Side-chain replacements in an antibody Fv modelled against an Mrr-like N-terminal domain

The target was a bacterial protein annotated as a restriction system protein containing an Mrr-like N-terminal domain. Every structure and binding effect described here was computed, and none was measured.

Target sequence: MNVWETAILKSINSLGGEAGLQQIYERLAAYIQLTEEDLTETKWGGRPAYQHQVRSHVTNLRQAGALIRISRGRYSLTEKGLRRIAA

Starting Fv: VH: QVQLQQSGPGLVKPSQTLSLTCGISGDSVNNEGPIWNWLRQSPSRGLEWLGRTYFGIKWYNDYAVSMKSRITINPDTSRNQFSLQLNSVTPEDTAVYYCARGTFIYIGGKVSYDIVWGRGTLVTVSS VL: QSVLTQPPSASGTPGQRVTISCSGSSSSSSFGRVNWYQQVPGKPPKLLIYYNSLRASGVSDRFSGSKSGTSASLAISGLQSEDEADYYCEAIDRSTAELVFGGGTKLTVL

Folding the sequences together gives this model.
């Protein structure tokens, strides 16, 4: 199981089951330990490196059917996504 | 089976601090997944969400914007409970207060949302 | 405080279908997923519908939910006397992730 994908799904769940990318970035630290490298800004965007990782994993989660895009930059858990984090 | 047991005084004087606790059986307050909520209900204001606490790799809280300046929600892992403190109460804080646990679970191979409520505690704010 | 708008009352006769509306702001961008609760006097609320349209475990298929734009709806088909209760919608405020409740609808079964 991918710890980034799990952390993203749990972050969205703690935000009520749907969330924007910025909300996910801010909540992610509750569910995964971010390293100093993850928090380092990239030269070209000025954004922490982990945010690129989050966007990549969100894309994979959409393709796997665990998330659905409900508007630009905003995602909702599906039943498949909920299954991955259900107790 | 998860059960929530509320306790705390039913009468609080204006300007004082309202304090309630919610004991948990059948689950652990520091499990990852469950969201531990406080809510209240009054005839004049209806149902209001006050805030939540939850455990990831550390503890987090979210509070309603209207309550942020007065509210604290604290988990207590040693007693397996979570508490509500509401400072500087007025008669408008008179309400039935509820704690509630929300989480997703498997039932019969299917995901379902499970929410368990405490019985409620009437708190009257009056001199 | 911002609240969701519900009619304060609704009524029907046994066997009829009744709908209860829930309106958010004029913008769908702030009106997130909706849950519905039933509350009988003296008891805490009971979850009926979560994520707009999914029924909670043990809830009769006579209850259904939907959401479109700035509005959501709870429908109760085959109305029964035990459906007489207060009904609340609850939505996520998308900007704050707060839970916001409607004012409630008292359903009377005539």

Binder residues are marked HC (heavy chain) or LC (light chain) and numbered sequentially along each chain, without an antibody numbering scheme.

In the starting design, CDR-H1 and CDR-H2 lay against the target helices bearing Lys10, Ser14, Arg27, Ala30 and Tyr31. HC Glu32 formed a salt bridge with target Lys10, and the framework residue HC Asp62 formed one with Arg27. CDR-H3 covered target Asn13 and the C-terminal stretch from Leu82 to Ala87. The light chain met the target's Gly16–Gly17 loop and the strand residues Glu18, Arg74 and Leu77.

Design 1. The replacement HC I57V, in CDR-H2, was predicted to destabilize the complex severely. HC Ile57 had packed against target Ala30 and Gln33, with a main-chain hydrogen bond to Ala30. Valine keeps the branched shape but is one carbon shorter, so it may have filled this helix end less well. The variant could not be placed reliably on the target, and the starting design was kept.

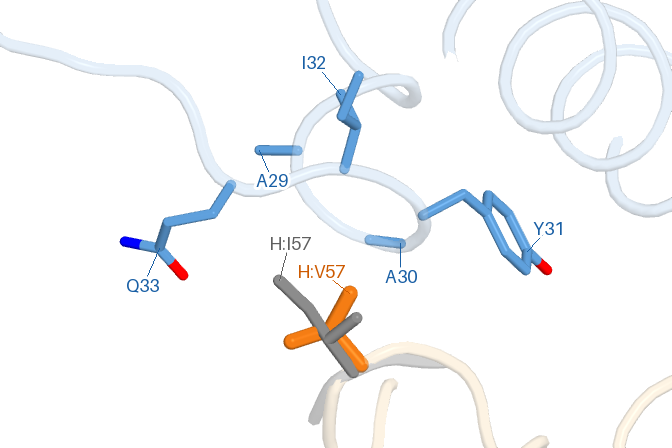
HC I57V beside target Ala30, Tyr31 and Gln33, with the old side chain in gray, the new one in orange and target residues in blue. The close-ups each come from a single predicted structure, whose polar contacts are dashed; the discussion ignores those that don't recur across predictions.

Design 2. With LC I92L, in CDR-L3, the modelled interface improved. Isoleucine had rested on target Gly16, whereas leucine reached both Gly16 and Glu18, and HC Val111 gained contact with target Glu79. Leucine branches farther from the backbone, which probably suited the exposed surface of this glycine loop. This became the best design so far, and LC Leu92 was carried forward.

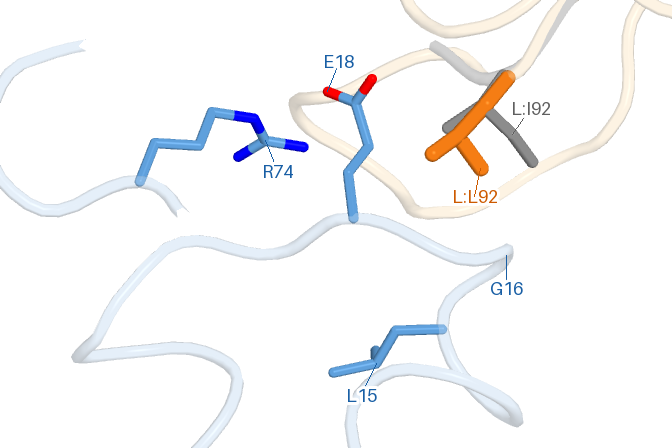
LC I92L with target Leu15, Gly16, Glu18 and Arg74.

Design 3. LC G32E, in CDR-L1, gave a design expected to be a much weaker binder. The glycine had only grazed target Glu18, and no dependable complex emerged with glutamate. Repulsion between neighboring carboxylates is a plausible cause, although the loop may also have needed the small size or flexibility of glycine.

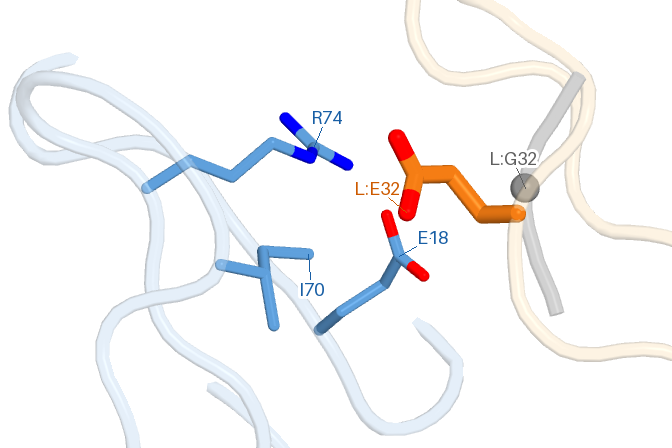
LC G32E, laid onto the earlier design's pose, with target Glu18, Ile70 and Arg74.

Design 4. The CDR-L3 replacement LC S95N was predicted to be neutral. Serine and asparagine alike made only glancing contact with target Gln23, suggesting that either small polar side chain could sit at this edge of the interface. Serine was retained.

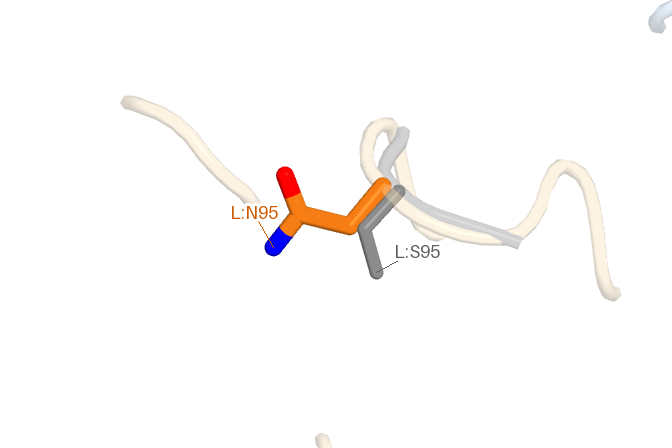
LC S95N, with no target residue close enough to be drawn.

Design 5. HC F104Y in CDR-H3, combined with LC A97L in CDR-L3, was far inferior by the score. HC Phe104 had lain against target Asn13, Leu82 and Ala86 and made a main-chain hydrogen bond with Ala87, while LC Ala97 had touched target Leu15. The variant's position on the target was uncertain. Either the added hydroxyl or the bulkier leucine could have disturbed a close fit.

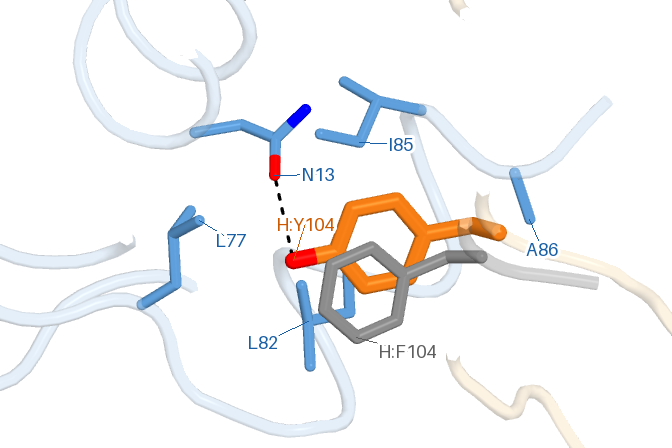
HC F104Y with target Asn13, Leu77, Leu82, Ile85 and Ala86.

Design 6. Together, HC Y54D in CDR-H2 and HC F104M left the score about unchanged. The Fv, however, adopted a different pose. HC Tyr54 had packed on target Ser14 and Tyr31 and hydrogen-bonded to Arg27, whereas aspartate formed a salt bridge with Arg83. HC Met104 lay on target Ile68, having left the phenylalanine's site. The tie therefore did not show that either residue suited the original interface, and neither was kept.

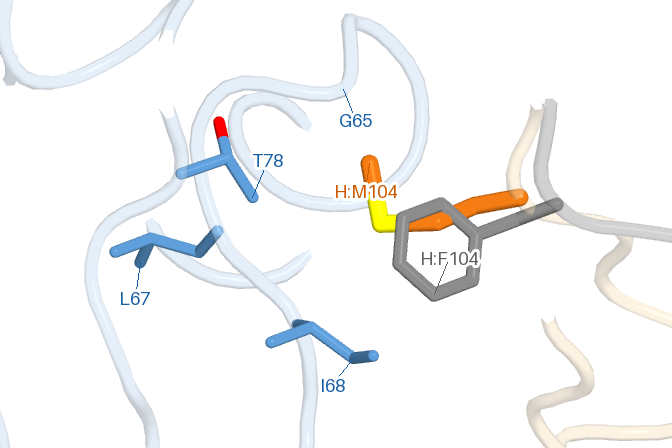
HC F104M, with the old binder laid onto the new pose, near target Gly65, Leu67, Ile68 and Thr78.

Design 7. The pair HC G109Q (CDR-H3) and LC R94Q (CDR-L3) was predicted to be strongly deleterious. HC Gly109 had made no consistent target contact. LC Arg94 had packed against target Glu18 and Arg74, with a salt bridge to Glu18 and a backbone hydrogen bond to Gln23. No credible pose was obtained. Glutamine cannot supply the salt bridge, but losing the CDR-H3 glycine may also have contributed.

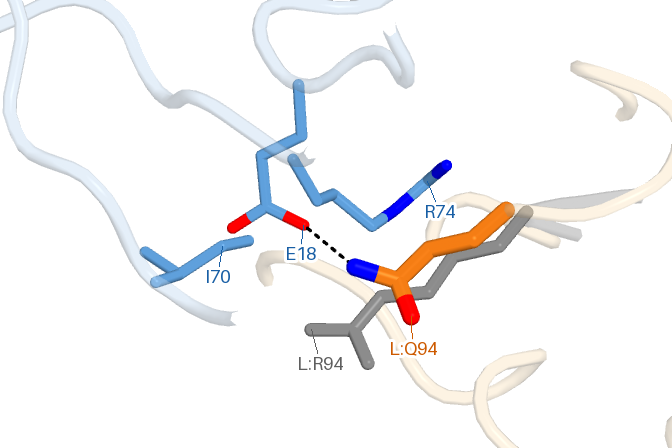
LC R94Q with target Glu18, Ile70 and Arg74.

Design 8. LC R94M alone was predicted to destabilize the complex greatly. Methionine offers a long, flexible chain without arginine's charged tip, and this variant also lacked a well-defined pose. Together with design 7, it suggested that pairing with target Glu18 mattered more than any repulsion from nearby target Arg74.

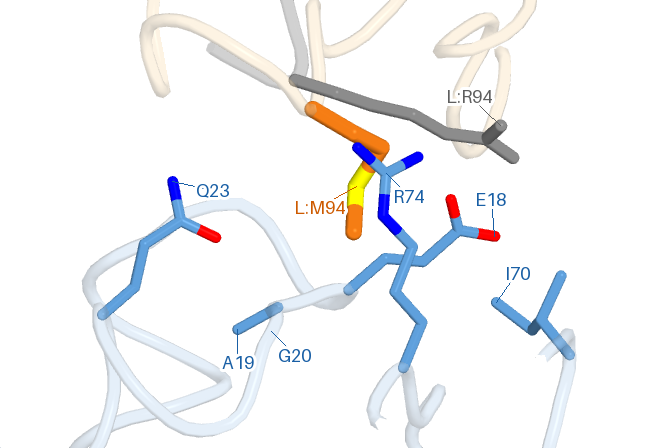
LC R94M with target Glu18, Gln23, Ile70 and Arg74.

Design 9. When HC F104Y was combined with HC V111R, also in CDR-H3, the modelled interface deteriorated sharply. HC Val111 had nestled against target Glu79, Leu82 and Arg83, and HC Phe104 had shared the Leu82 surface. Both replacements made this largely nonpolar contact bulkier and more polar. With no trustworthy model of the complex, their effects could not be separated.

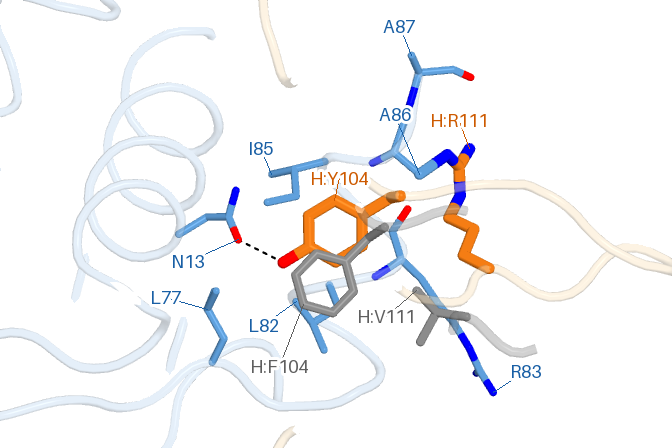
HC V111R and HC F104Y with target Asn13, Leu82, Arg83 and Ala86.

Design 10. HC I57V, now made in the design carrying LC Leu92, was inferior by the score. Valine preserved the main-chain bond to target Ala30 and the packing on Ala30 and Tyr31, but it touched Ile32 in place of Ala29 and Gln33. LC Arg94 also lost its packing on target Glu18. The penalty was milder than in design 1, yet both results suggested that isoleucine's extra reach was useful.

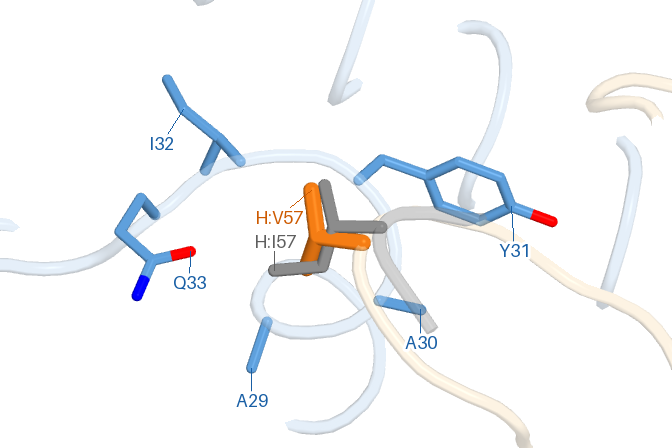
HC I57V with target Ala29, Ala30, Tyr31, Ile32 and Gln33.

Design 11. The single replacement HC V111K was expected to yield a far weaker binder. Valine's contacts with target Glu79, Leu82 and Arg83 gave way to no convincing pose. Although lysine might in principle pair with Glu79, it would bring a long, charged chain close to nonpolar Leu82 and positive Arg83. A similar mismatch may have affected the arginine in design 9.

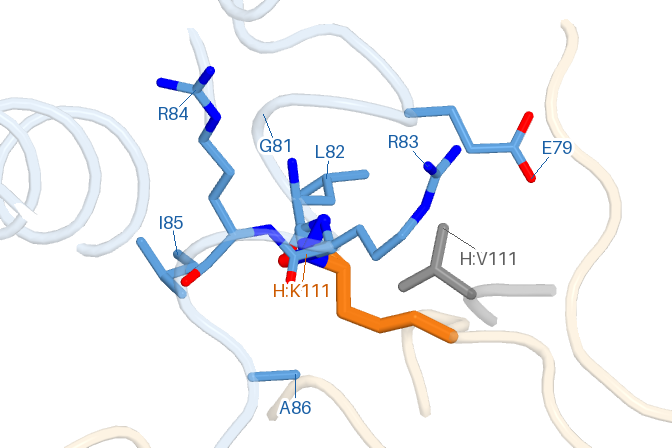
HC V111K with target Glu79, Leu82, Arg83 and Ala86.

Design 12. HC Y106L, in CDR-H3, was predicted to be highly beneficial. In the best design so far, the tyrosine had leaned on target Arg83. Leucine packed on Ala86, and the backbone of HC Gly109 gained a hydrogen bond to Arg83. The smaller aliphatic side chain may have let the loop settle more closely against the target's C-terminal end. This design took the lead, and HC Leu106 was carried forward.

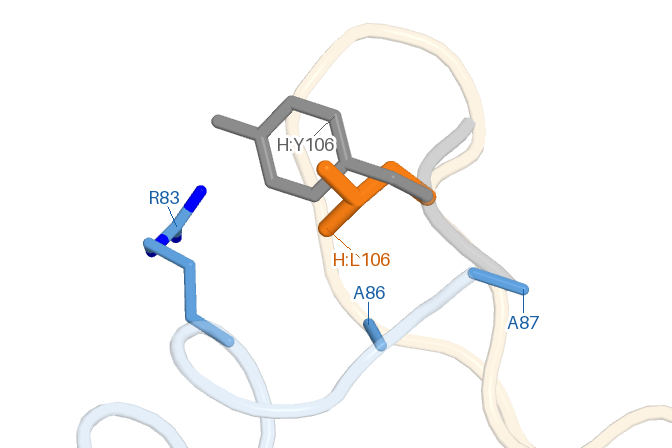
HC Y106L with target Arg83, Ala86 and Ala87.

Design 13. Introducing HC I57G with LC S95G made the design far inferior by the score. HC Ile57 had spanned target Ala30 through Gln33, whereas LC Ser95 had merely brushed target Gln23. The variant could not be docked with any certainty. Given the valine results, removal of the isoleucine side chain was the likelier cause, although either glycine could have loosened its loop.

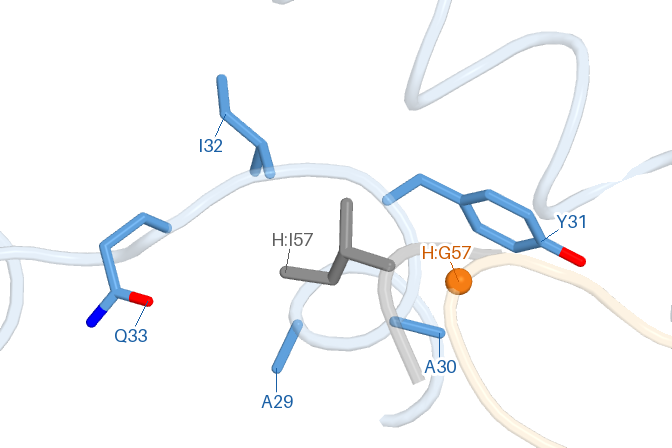
HC I57G with target Ala29 through Gln33.

Design 14. HC F104Y together with LC R33K, in CDR-L1, was predicted to destabilize the complex markedly. The tyrosine kept phenylalanine's contacts with target Asn13, Leu82 and Ala87 but lost Ala86. LC Arg33 had hydrogen-bonded to target Gly16 and Glu18. Lysine still bonded to Gly16, packed on Gly17 and Glu18, and added a salt bridge to Glu18 and a hydrogen bond to Ser76. LC Leu92 gained target Leu15, but HC Ile35 and HC Tyr54 lost their packing on Ser14, and HC Tyr54 also on Arg27. Gains on the light-chain side may thus have come at the expense of the heavy-chain fit.

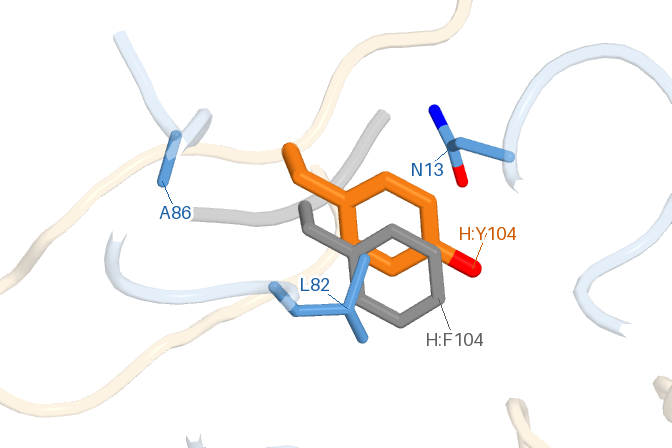
HC F104Y with target Asn13, Leu82 and Ala86.

Design 15. The CDR-H2 replacements HC Y54H and HC Y60V were jointly predicted to stabilize the complex. Histidine retained tyrosine's packing on target Ser14 and Tyr31 and its hydrogen bond to Arg27, while adding a hydrogen bond to Tyr31. HC Val60 packed on Arg27, whereas HC Tyr60 had rested on Ala30. HC Arg52 gained a hydrogen bond to the target Ser14 backbone, and HC Lys58 reached Ala30. The bond from HC Gly109 to Arg83 and the packing of LC Arg94 on Glu18 were lost. Smaller side chains may have seated CDR-H2 better, though neither could be credited alone. Both were kept in the new best design so far.

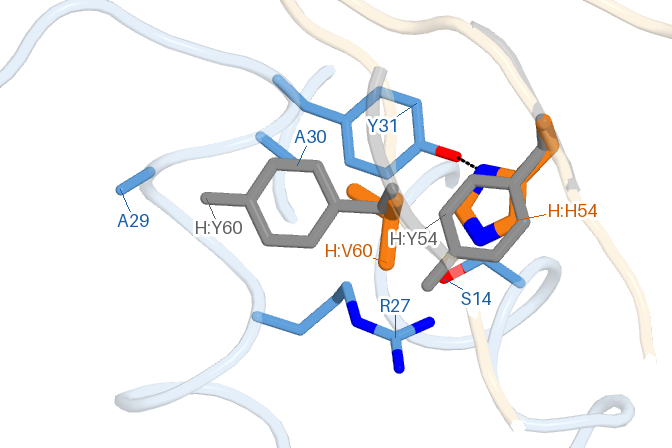
HC Y54H and HC Y60V with target Ser14, Arg27, Ala30 and Tyr31.

Design 16. HC F104V was predicted to be essentially neutral. Valine lost phenylalanine's contact with target Asn13 but preserved the packing on Leu82 and Ala86 and the main-chain bond with Ala87, while LC Tyr51 gained target Leu77. An aromatic ring therefore appeared dispensable here. The best design so far retained phenylalanine.

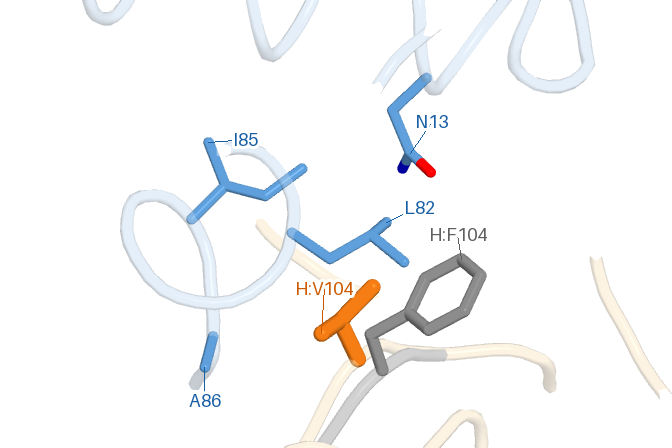
HC F104V with target Asn13, Leu82, Ile85 and Ala86.

Design 17. With HC G56F, in CDR-H2, the modelled interface neither improved nor deteriorated appreciably. Glycine had scarcely reached target Ala30 and Tyr31, whereas phenylalanine packed on Ala7, Lys10 and Tyr31. HC Val60 gained Tyr31, and HC Gly109 regained its bond to Arg83. However, HC Glu32 traded its salt bridge with Lys10 for a backbone hydrogen bond, and HC Ile57 lost its packing and bond to Ala30. Gains and losses apparently cancelled, and glycine was kept.

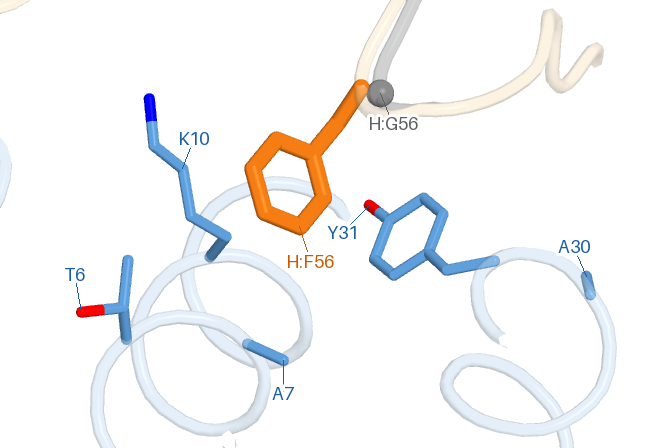
HC G56F with target Ala7, Lys10, Ala30 and Tyr31.

The best design overall was design 15, carrying LC I92L, HC Y106L, HC Y54H and HC Y60V. Its interface was modelled with confidence, and it was expected to be a far stronger binder than the starting Fv.

Final Fv: VH: QVQLQQSGPGLVKPSQTLSLTCGISGDSVNNEGPIWNWLRQSPSRGLEWLGRTHFGIKWVNDYAVSMKSRITINPDTSRNQFSLQLNSVTPEDTAVYYCARGTFILIGGKVSYDIVWGRGTLVTVSS VL: QSVLTQPPSASGTPGQRVTISCSGSSSSSSFGRVNWYQQVPGKPPKLLIYYNSLRASGVSDRFSGSKSGTSASLAISGLQSEDEADYYCEALDRSTAELVFGGGTKLTVL

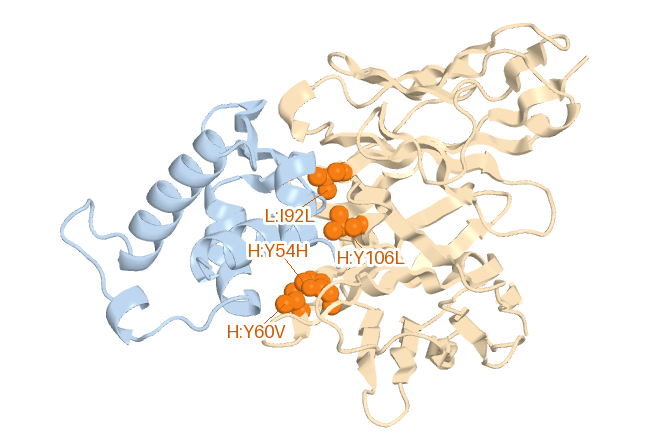
The whole final complex, with the target in pale blue, the binder in pale orange and side chains that differ from the start as orange spheres.

For this target, the predictions favored compact nonpolar side chains against the C-terminal patch of Leu82, Arg83 and Ala86: leucine at HC 106, valine at HC 111, and phenylalanine or valine at HC 104. Along target Ala30 to Gln33 they favored isoleucine at HC 57, and around Ser14, Arg27 and Tyr31 the combination of HC His54 and HC Val60. At target Gly16 and Glu18 they favored leucine at LC 92 and arginine at LC 94. The salt bridges from HC Glu32 to Lys10 and HC Asp62 to Arg27 persisted in the final model, but neither residue was replaced to test its importance.

The predictions argued against shortening HC Ile57, removing the charge of LC Arg94, placing glutamate at LC 32 near target Glu18, or introducing a long basic side chain at HC 111. Tyrosine at HC 104 was also suspect, since every design containing it scored far worse, although it was never tried alone.